# Side-chain replacements in a minibinder against a Sphaerobacter alkyl hydroperoxide reductase family protein

Target, the Sphaerobacter alkyl hydroperoxide reductase/thiol-specific antioxidant/Mal allergen protein: MTTTDTKRHAIPGRGDQIDYFTATGSDGETIRTRDYYMRRNLALVFSHGPDCAACRDLLRGLARQYAAARAEDGQVIAVVAGEPAAAEALRHDLDLPFPVVADADLAVHARFGLVEDGAPLAAIFVTDRYGTIYDASVADATHQMMAPEEVPGWLEFVACEC

Starting binder, 86 residues: MITIRRADLLDPERLAARNPSWTARRAEDRPGVAFLEDEAGNDVPLKLDRTPEGNYLSVLIRRAGSSELRILTVPLAPGEEVRIDV

Backbone model:
Amino acid sequence: MTTTDTKRHAIPGRGDQIDYFTATGSDGETIRTRDYYMRRNLALVFSHGPDCAACRDLLRGLARQYAAARAEDGQVIAVVAGEPAAAEALRHDLDLPFPVVADADLAVHARFGLVEDGAPLAAIFVTDRYGTIYDASVADATHQMMAPEEVPGWLEFVACEC
Amino acid sequence: MITIRRADLLDPERLAARNPSWTARRAEDRPGVAFLEDEAGNDVPLKLDRTPEGNYLSVLIRRAGSSELRILTVPLAPGEEVRIDV
């Protein structure tokens, strides 16, 4: 068995471009983030597992803000560290109006540098329609991070490159 | 307080020189998008909007102790210097 140097993905920050990905949604549909390139500003939300109370509160807040986000030509996509069935149950329980990726193997989290010691980190990235990150907010140990109420203002700010 | 000229948004060295108490950087592939960061790590995103009506500087302002964001947009003519209290 060969120990291969595993590439560590750095968490991208302000000014970087996101790593576009294709993944299976919790409902079984394919989600392609590249479909939003040049079309929508994005709030990409990475969560802990579906039972994390703080993440559930965050997603609930984003659901409340979704109409405002869409009014700014934005889209919200959530990446939940959980099995498809649990992620879909979460989507239904919270009545989430946006796509949810089930990231059971943490492959998508890992591409964004959001795996630490085998555990997922929670984060929000706000991008313009070209995938340029204007803010990257990673939860600390107390789950402090960007509030969902800030997301529409960020999406308004990044707009206007028509 | 930050001070911005139109050319600063295309050249982080100029932006940094004009705002020496702040660290400046620009977006990798987006001319006219830049960020000023203070010693506390607070970030002030800046962008140049080019519209049919003219060129504008847009600044995102976050106040300490508030989750409220404000967007300040001001005209930015060539050669014009704008001072913004952030």
């Amino acid at each position: 068995m060969t120990t291969t140097d595993t590439k560590r993905h750095a968490i991208p920050g302000r000014g970087d471009q996101i790593d576009y990905f294709t993944a299976t949604g919790s409902d079984g549909e394919t989600i392609r983030t590249r479909d939003y390139y040049m079309r929508r500003n994005l709030a990409l939300v990475f969560s802990h597992g579906p039972d994390c109370a703080a993440c559930r509160d965050l997603l609930r807040g984003l659901a409340r803000q979704y109409a405002a986000a869409r009014a700014e030509d934005g889209q919200v996509i959530a990446v939940v560290a959980g099995e498809p069935a649990a992620a879909e149950a979460l989507r239904h329980d919270l009545d989430l109006p946006f796509p949810v990726v089930a990231d059971a193997d943490l492959a998508v989290h890992a591409r964004f540098g959001l795996v630490e010691d085998g555990a997922p980190l929670a984060a929000i990235f706000v991008t313009d329609r070209y995938g340029t990150i204007y803010d990257a907010s990673v939860a600390d140990a107390t789950h402090q991070m960007m509030a969902p109420e800030e997301v529409p203002g960020w999406l308004e700010f990044v707009a206007c490159e028509c | 307080m930050i001070t911005i000229r139109r050319a600063d948004l295309l050249d982080p060295e100029r932006l940094a020189a004009r705002n020496p108490s702040w660290t400046a950087r620009r977006a990798e592939d987006r001319p006219g998008v830049a960020f000023l960061e203070d010693e506390a790590g607070n970030d002030v995103p800046l962008k140049l909007d080019r519209t049919p009506e003219g060129n504008y500087l847009s600044v995102l302002i976050r106040r300490a102790g508030s989750s409220e964001l404000r967007i300040l947009t001001v005209p930015l003519a060539p050669g014009e210097e704008v001072r913004i209290d952030v």

The target site includes a helical surface (E150, G153, W154, E156, F157), the tail beyond it, strand residues D128, T132 and Y134, and a loop carrying R14 and G15. The binder meets it with β-strands and their connecting loops. All structures and outcomes here come from computer prediction, and real binding may differ.

Each variant is built on and compared with the incumbent, the best design so far. Replacements are always in the binder and come in groups, so explanations for any single one are inferences.

## 1. Positions 27, 45 and 71

Replacing A with L at position 27, P with A at 45 and I with V at 71 gives a large predicted gain. Binder A27 only grazes the target, whereas L27 reaches from its loop to target R14 and Y134, plausibly adding buried nonpolar surface. A45 keeps the proline's contacts with target W154 and F157, and may suit a strand better because it restores a backbone NH. V71 retains target E156 and trades F157 for G153. Binder R30 also gains a hydrogen bond to target T132. This variant becomes the incumbent.

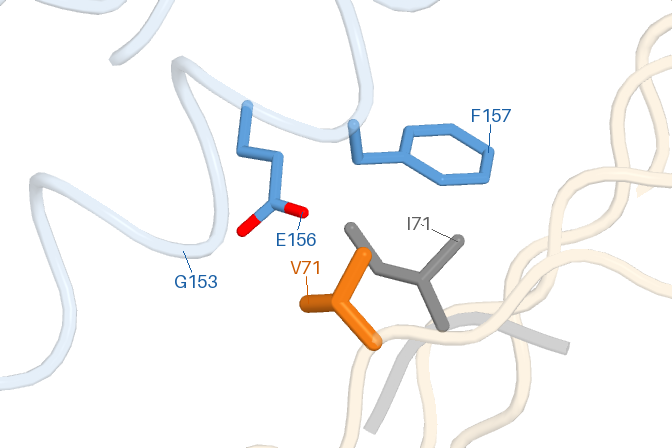
I to V at position 71 near target G153, E156 and F157, with the old side chain gray, the new one orange and target residues blue. The close-ups each come from a single predicted structure, whose polar contacts are dashed; some don't hold up in repeat predictions, and the text doesn't count them.

## 2. Positions 25, 26 and 51

With R to E at position 25, R to L at 26 and T to K at 51, the variant outperforms the incumbent in silico. Binder R25 hydrogen-bonds to the backbone of target R14 but brings one positive charge near another. E25 forms a salt bridge with R14 instead, while binder D43 loses its own. K51 pairs with target E161, and position 26 has no lasting contact in either form. Better charge matching is a reasonable explanation, and all three replacements are carried forward.

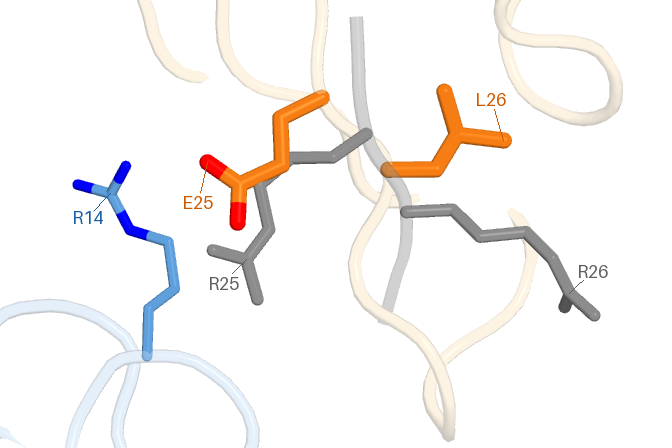
R to E at position 25 and R to L at 26, shown with target R14.

## 3. Positions 33, 38 and 59

A large predicted loss follows V to F at position 33, D to T at 38 and V to I at 59. Binder residue 33 still rests against target Y134, residue 38 remains away from the target, and residue 59 still just brushes target F157. The contacts do not explain the loss, and the incumbent stands.

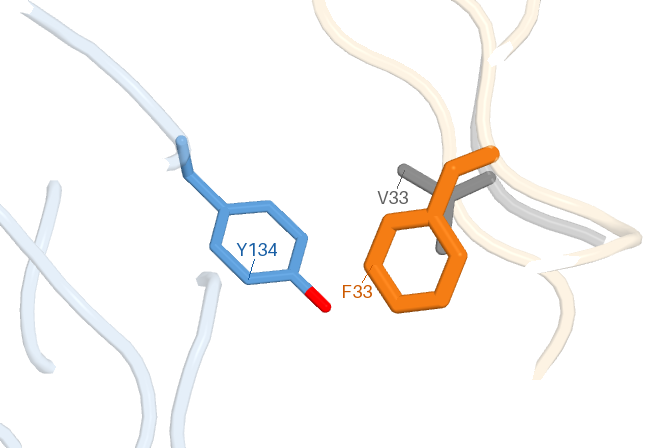
V to F at position 33 beside target Y134.

## 4. Positions 29, 58 and 67

The combination of D to P at position 29, S to A at 58 and S to T at 67 yields a predicted gain. Binder P29 adds contact with target G15 and may stiffen its loop. A58 offers target F157 a methyl group without serine's hydroxyl, a likely better match for an aromatic ring. Residue 67 shifts from target E150 to A147. Binder K47 gains hydrogen bonds to the backbone of target V158 and C160, giving up A159. The variant takes over as incumbent.

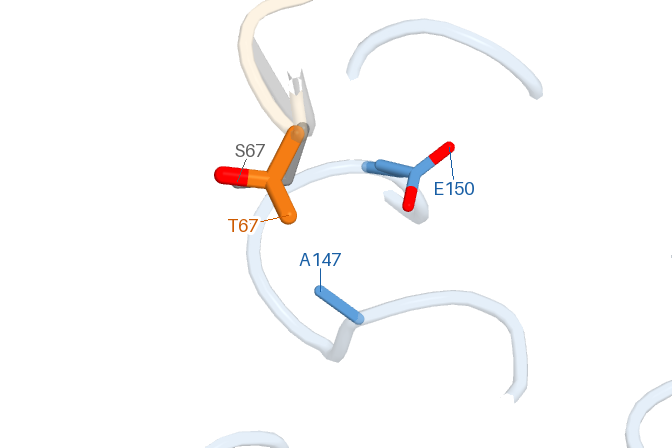
S to T at position 67, with target A147 and E150.

## 5. Positions 35, 62 and 71

Changing F to W at position 35, R to F at 62 and V to F at 71 makes the design underperform by a wide margin in silico. The model cannot place this binder reliably, so its contacts are unknown. In the incumbent, F35 touches target R14, Y134 and W154, R62 pairs with target E150, and V71 lies against target G153 and E156. Crowding and removal of the salt bridge are both possible causes. The variant is dropped.

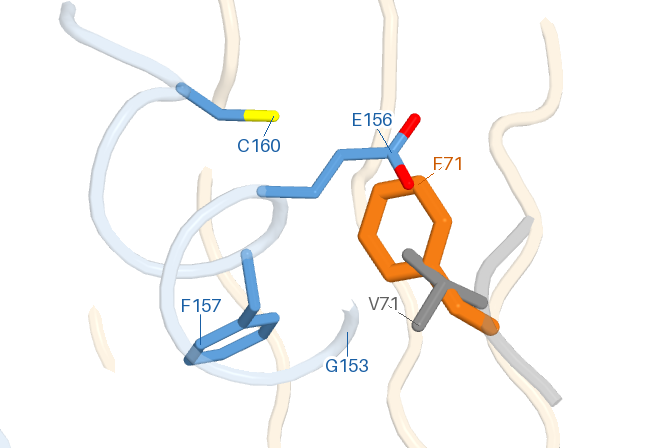
V to F at position 71, with target G153, E156, F157 and C160.

## 6. Positions 29, 50 and 60

P to Q at position 29, R to M at 50 and L to W at 60 produce a large predicted loss. Binder Q29 lets go of target G15, while M50 gains contact with target C162. W60 keeps target W154 and F157, but binder F35 loses W154, V33 loses target Y134, and E25 loses its salt bridge. The bulky indole may disturb the fit of neighboring strands. The incumbent is retained.

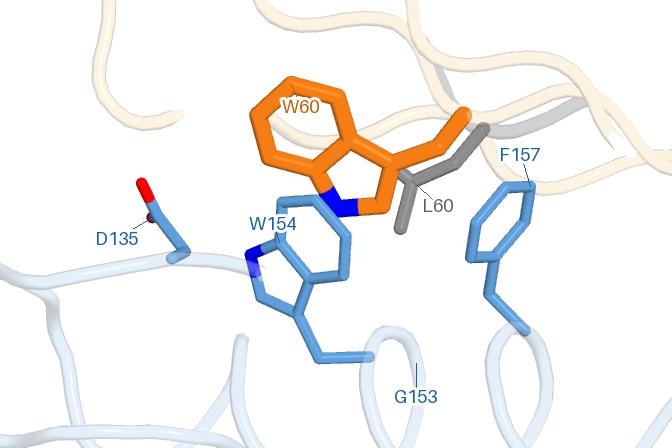
L to W at position 60 among target D135, G153, W154 and F157.

## 7. Positions 30, 60 and 69

The variant with R to G at position 30, L to I at 60 and L to A at 69 strongly underperforms in silico and is discarded. Binder R30 forms a salt bridge with target D128, hydrogen-bonds to T132 and lies along Y130, all of which glycine forfeits. A69 exchanges leucine's contacts with target E150, G153 and W154 for a backbone hydrogen bond to E150. I60 keeps its partners, so the shortened side chains are the likelier causes.

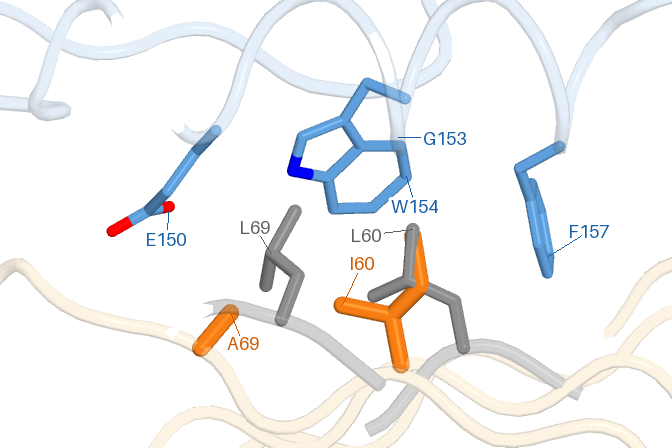
L to I at position 60 and L to A at 69, with target E150, G153, W154 and F157.

## 8. Positions 47, 49 and 69

For K to S at position 47, D to N at 49 and L to V at 69, the predicted loss is large. Binder K47 hydrogen-bonds to the backbone of target F157, V158 and C160, where carbonyls at the helix end would welcome a positive amine. S47 is too short to do this and keeps only a contact with F157. N49 scarcely reaches target C160, and V69 loses target W154. Nothing is carried forward.

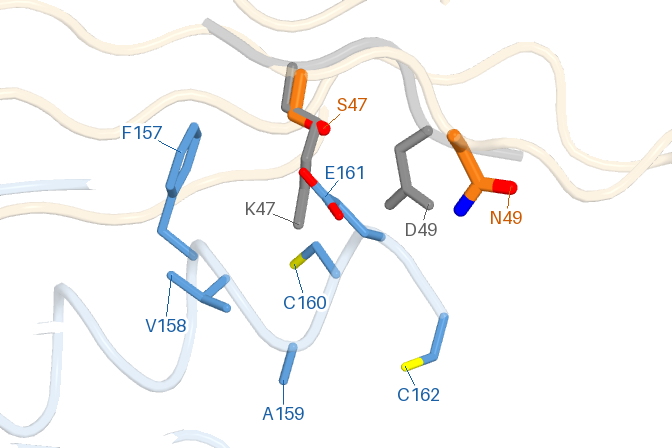
K to S at position 47 and D to N at 49, near target F157 through C162.

## 9. Positions 25, 35 and 58

Introducing E to I at position 25, F to L at 35 and A to V at 58 leaves the design far behind the incumbent in silico. Binder I25 touches target R14 but cannot pair with its charge, a role that D43 resumes. L35 keeps target R14 and Y134 but loses W154, suggesting that leucine spans this aromatic region less well. V58 adds contact with target C160, yet the set is rejected.

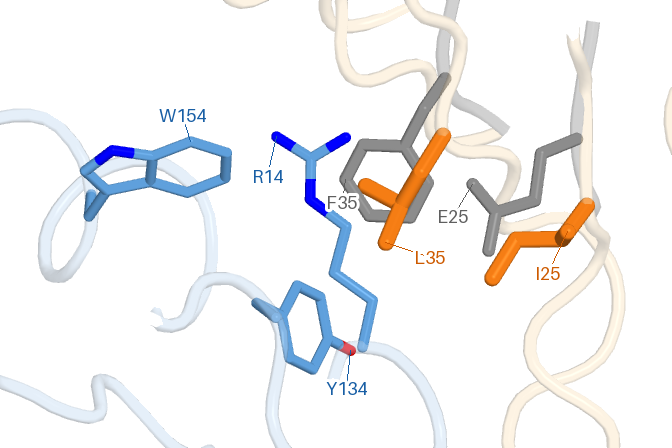
F to L at position 35 and E to I at 25, with target R14, Y134 and W154.

## 10. Positions 35, 50 and 58

Together, F to W at position 35, R to W at 50 and A to V at 58 bring a large predicted loss. Binder W35, like the smaller leucine, loses target W154, so shape may matter more here than size. W50 only skims target E161. V58 stays against target F157, but binder K47 loses its hold on target C160. The incumbent remains.

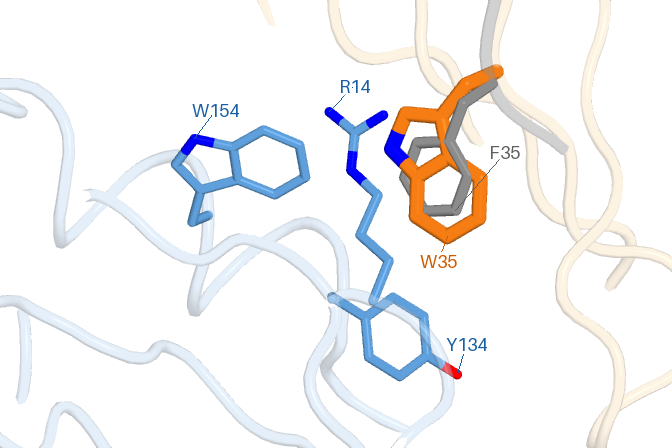
F to W at position 35 near target R14, Y134 and W154.

## 11. Positions 30, 60 and 62

With R to N at position 30, L to A at 60 and R to H at 62, the variant markedly underperforms in silico and is set aside. Binder N30 hydrogen-bonds to target Y134 but abandons D128, Y130 and T132. A60 no longer reaches target W154. H62, shorter and usually uncharged, loses the salt bridge to target E150, and binder E25 loses its pairing with target R14. The loss probably reflects reduced charge pairing and nonpolar coverage.

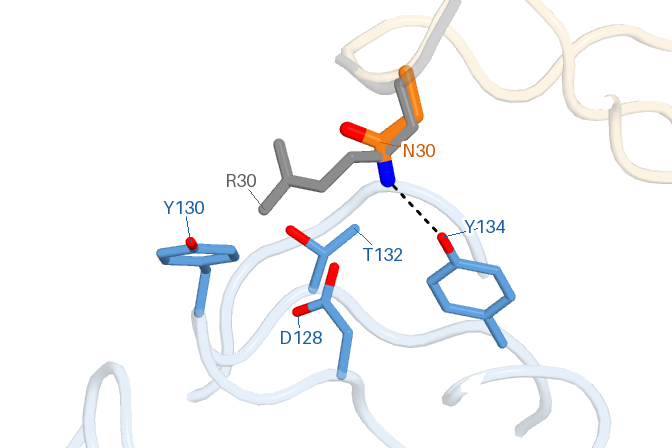
R to N at position 30, with target D128, Y130, T132 and Y134.

## 12. Positions 33, 60 and 71

A large predicted loss accompanies V to R at position 33, L to M at 60 and V to K at 71. Each new side chain adds an interaction: R33 a hydrogen bond to target Y134, M60 a contact with target G153, and K71 a salt bridge with target E156. However, binder E25 loses its pairing with target R14, and K47 loses its hydrogen bonds to target V158 and C160 while regaining A159. The longer side chains may shift the interface. The incumbent holds.

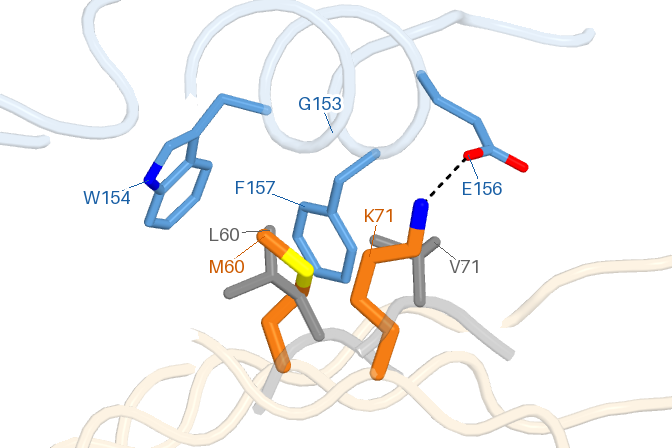
L to M at position 60 and V to K at 71, with target G153, W154, E156 and F157.

## 13. Positions 46, 49 and 58

L to I at position 46, D to F at 49 and A to I at 58 cause a steep predicted loss, and none is kept. Binder residue 46 stays marginal, F49 touches target E161 as well as C160, and I58 still meets target F157. Binder V33 moves from target Y134 to F157. A branched residue at 58 may fit poorly, but the contacts give no clear cause.

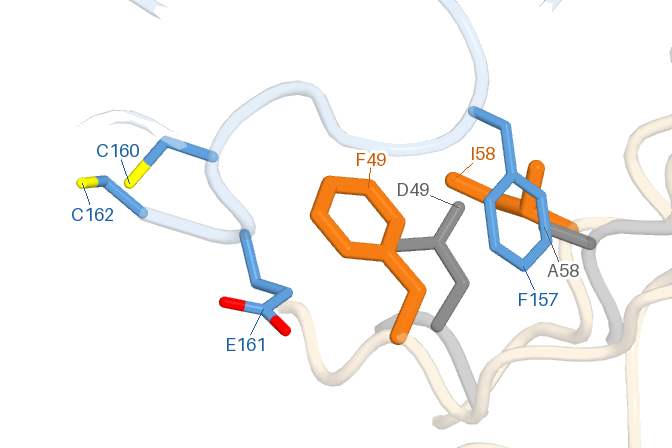
D to F at position 49 and A to I at 58, with target F157, C160, E161 and C162.

## 14. Positions 25, 45 and 59

The variant carrying E to L at position 25, A to S at 45 and V to L at 59 underperforms in silico. Binder L25 gives up the salt bridge and hardly contacts target R14. S45 keeps target W154 and F157 but sets a polar hydroxyl against their rings, which may be unfavorable. Residue 59 remains peripheral, and binder V33 loses target Y134. The incumbent is unchanged.

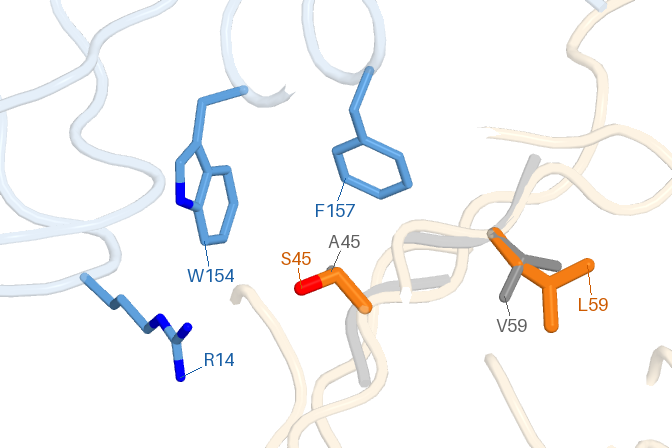
A to S at position 45 and V to L at 59, with target R14, W154 and F157.

## 15. Positions 33, 35 and 48

Replacing V with I at position 33, F with W at 35 and L with F at 48 results in a large predicted loss. Binder I33 keeps target Y134, W35 again misses target W154, and F48 makes no persistent contact. Binder L27 also loses Y134, and R30 loses target Y130, consistent with added bulk displacing their loop. The variant is not adopted.

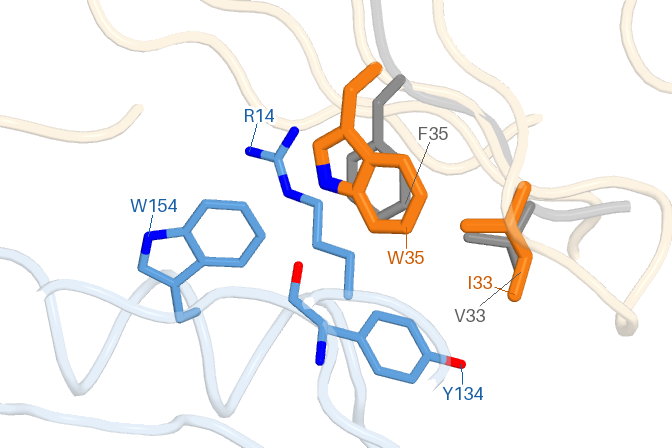
F to W at position 35 and V to I at 33, with target R14, Y134 and W154.

## 16. Positions 32, 35 and 43

G to D at position 32, F to R at 35 and D to R at 43 send the design far below the incumbent in silico. No dependable binding arrangement emerges. In the incumbent's geometry, both arginines would lie near target R14 and could repel it, and the aromatic contacts of binder F35 would be gone. Removing a loop glycine may also strain the binder. The incumbent stays.

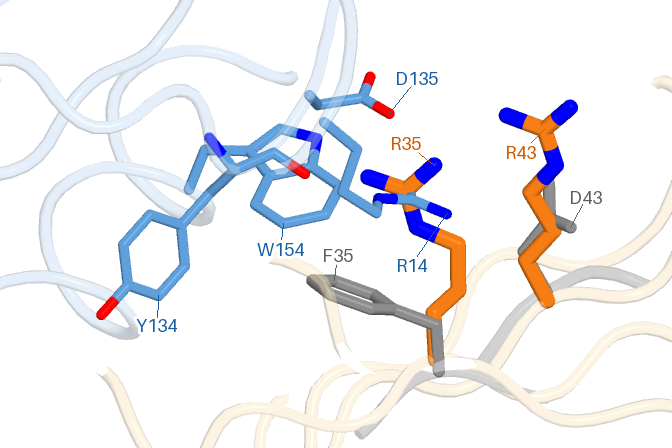
F to R at position 35 and D to R at 43, overlaid on the incumbent's pose, with target R14, Y134, D135 and W154.

## 17. Positions 29, 45 and 49

P to E at position 29, A to G at 45 and D to E at 49 give a predicted loss, and the variant is not retained. Binder E29 only brushes target G15 and T132. Without a methyl group, G45 loses target W154 and most contact with F157, although binder F35 now reaches F157. E49 leaves target C160 and grazes the like-charged E161. Looser packing and greater flexibility may both contribute.

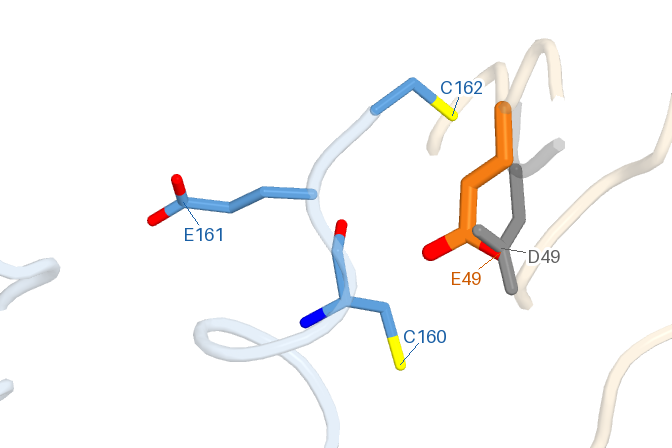
D to E at position 49 near target C160, E161 and C162.

## The final design

The best design is variant 4, which includes the replacements from variants 1 and 2. It far outperforms the starting binder in silico, and its interface is predicted with confidence.

Final sequence: MITIRRADLLDPERLAARNPSWTAELLEPRPGVAFLEDEAGNDVALKLDRKPEGNYLAVLIRRAGSTELRVLTVPLAPGEEVRIDV

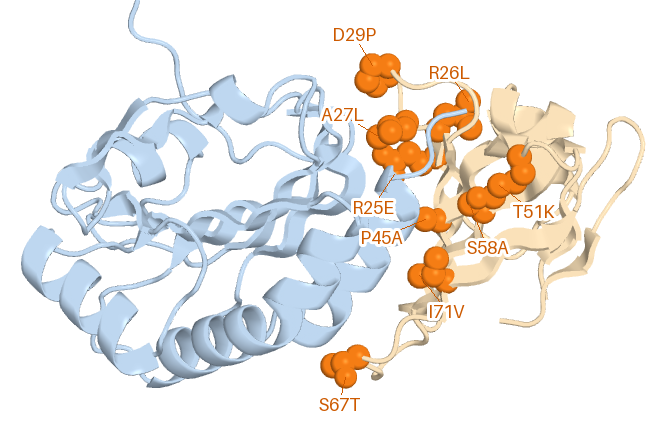
The final complex, with the target pale blue, the binder pale orange and side chains that differ from the start as orange spheres.

## What the predictions favor against this target

The predictions favor closely fitted nonpolar side chains over target W154 and F157: alanine at binder positions 45 and 58, and leucine at 60 and 69, with valine at 71 against target G153 and E156. Binder F35 links target W154 to R14 and Y134. Beside it, binder L27 and V33 cover Y134, and P29 meets target G15.

Around this center, the favored binder residues are charged: E25 for target R14, R30 for D128 and T132, R62 for E150, and K47 for the backbone at the helix end.

The predictions argue against shortening binder R30, K47, R62 or L69, replacing F35 or L60, enlarging V33, A58 or V71, and placing positive charge near target R14. Because no replacement is tested alone, these preferences rest on combinations. Variants 12 and 13 also show that new contacts can accompany a large predicted loss, so each should be weighed against those it displaces.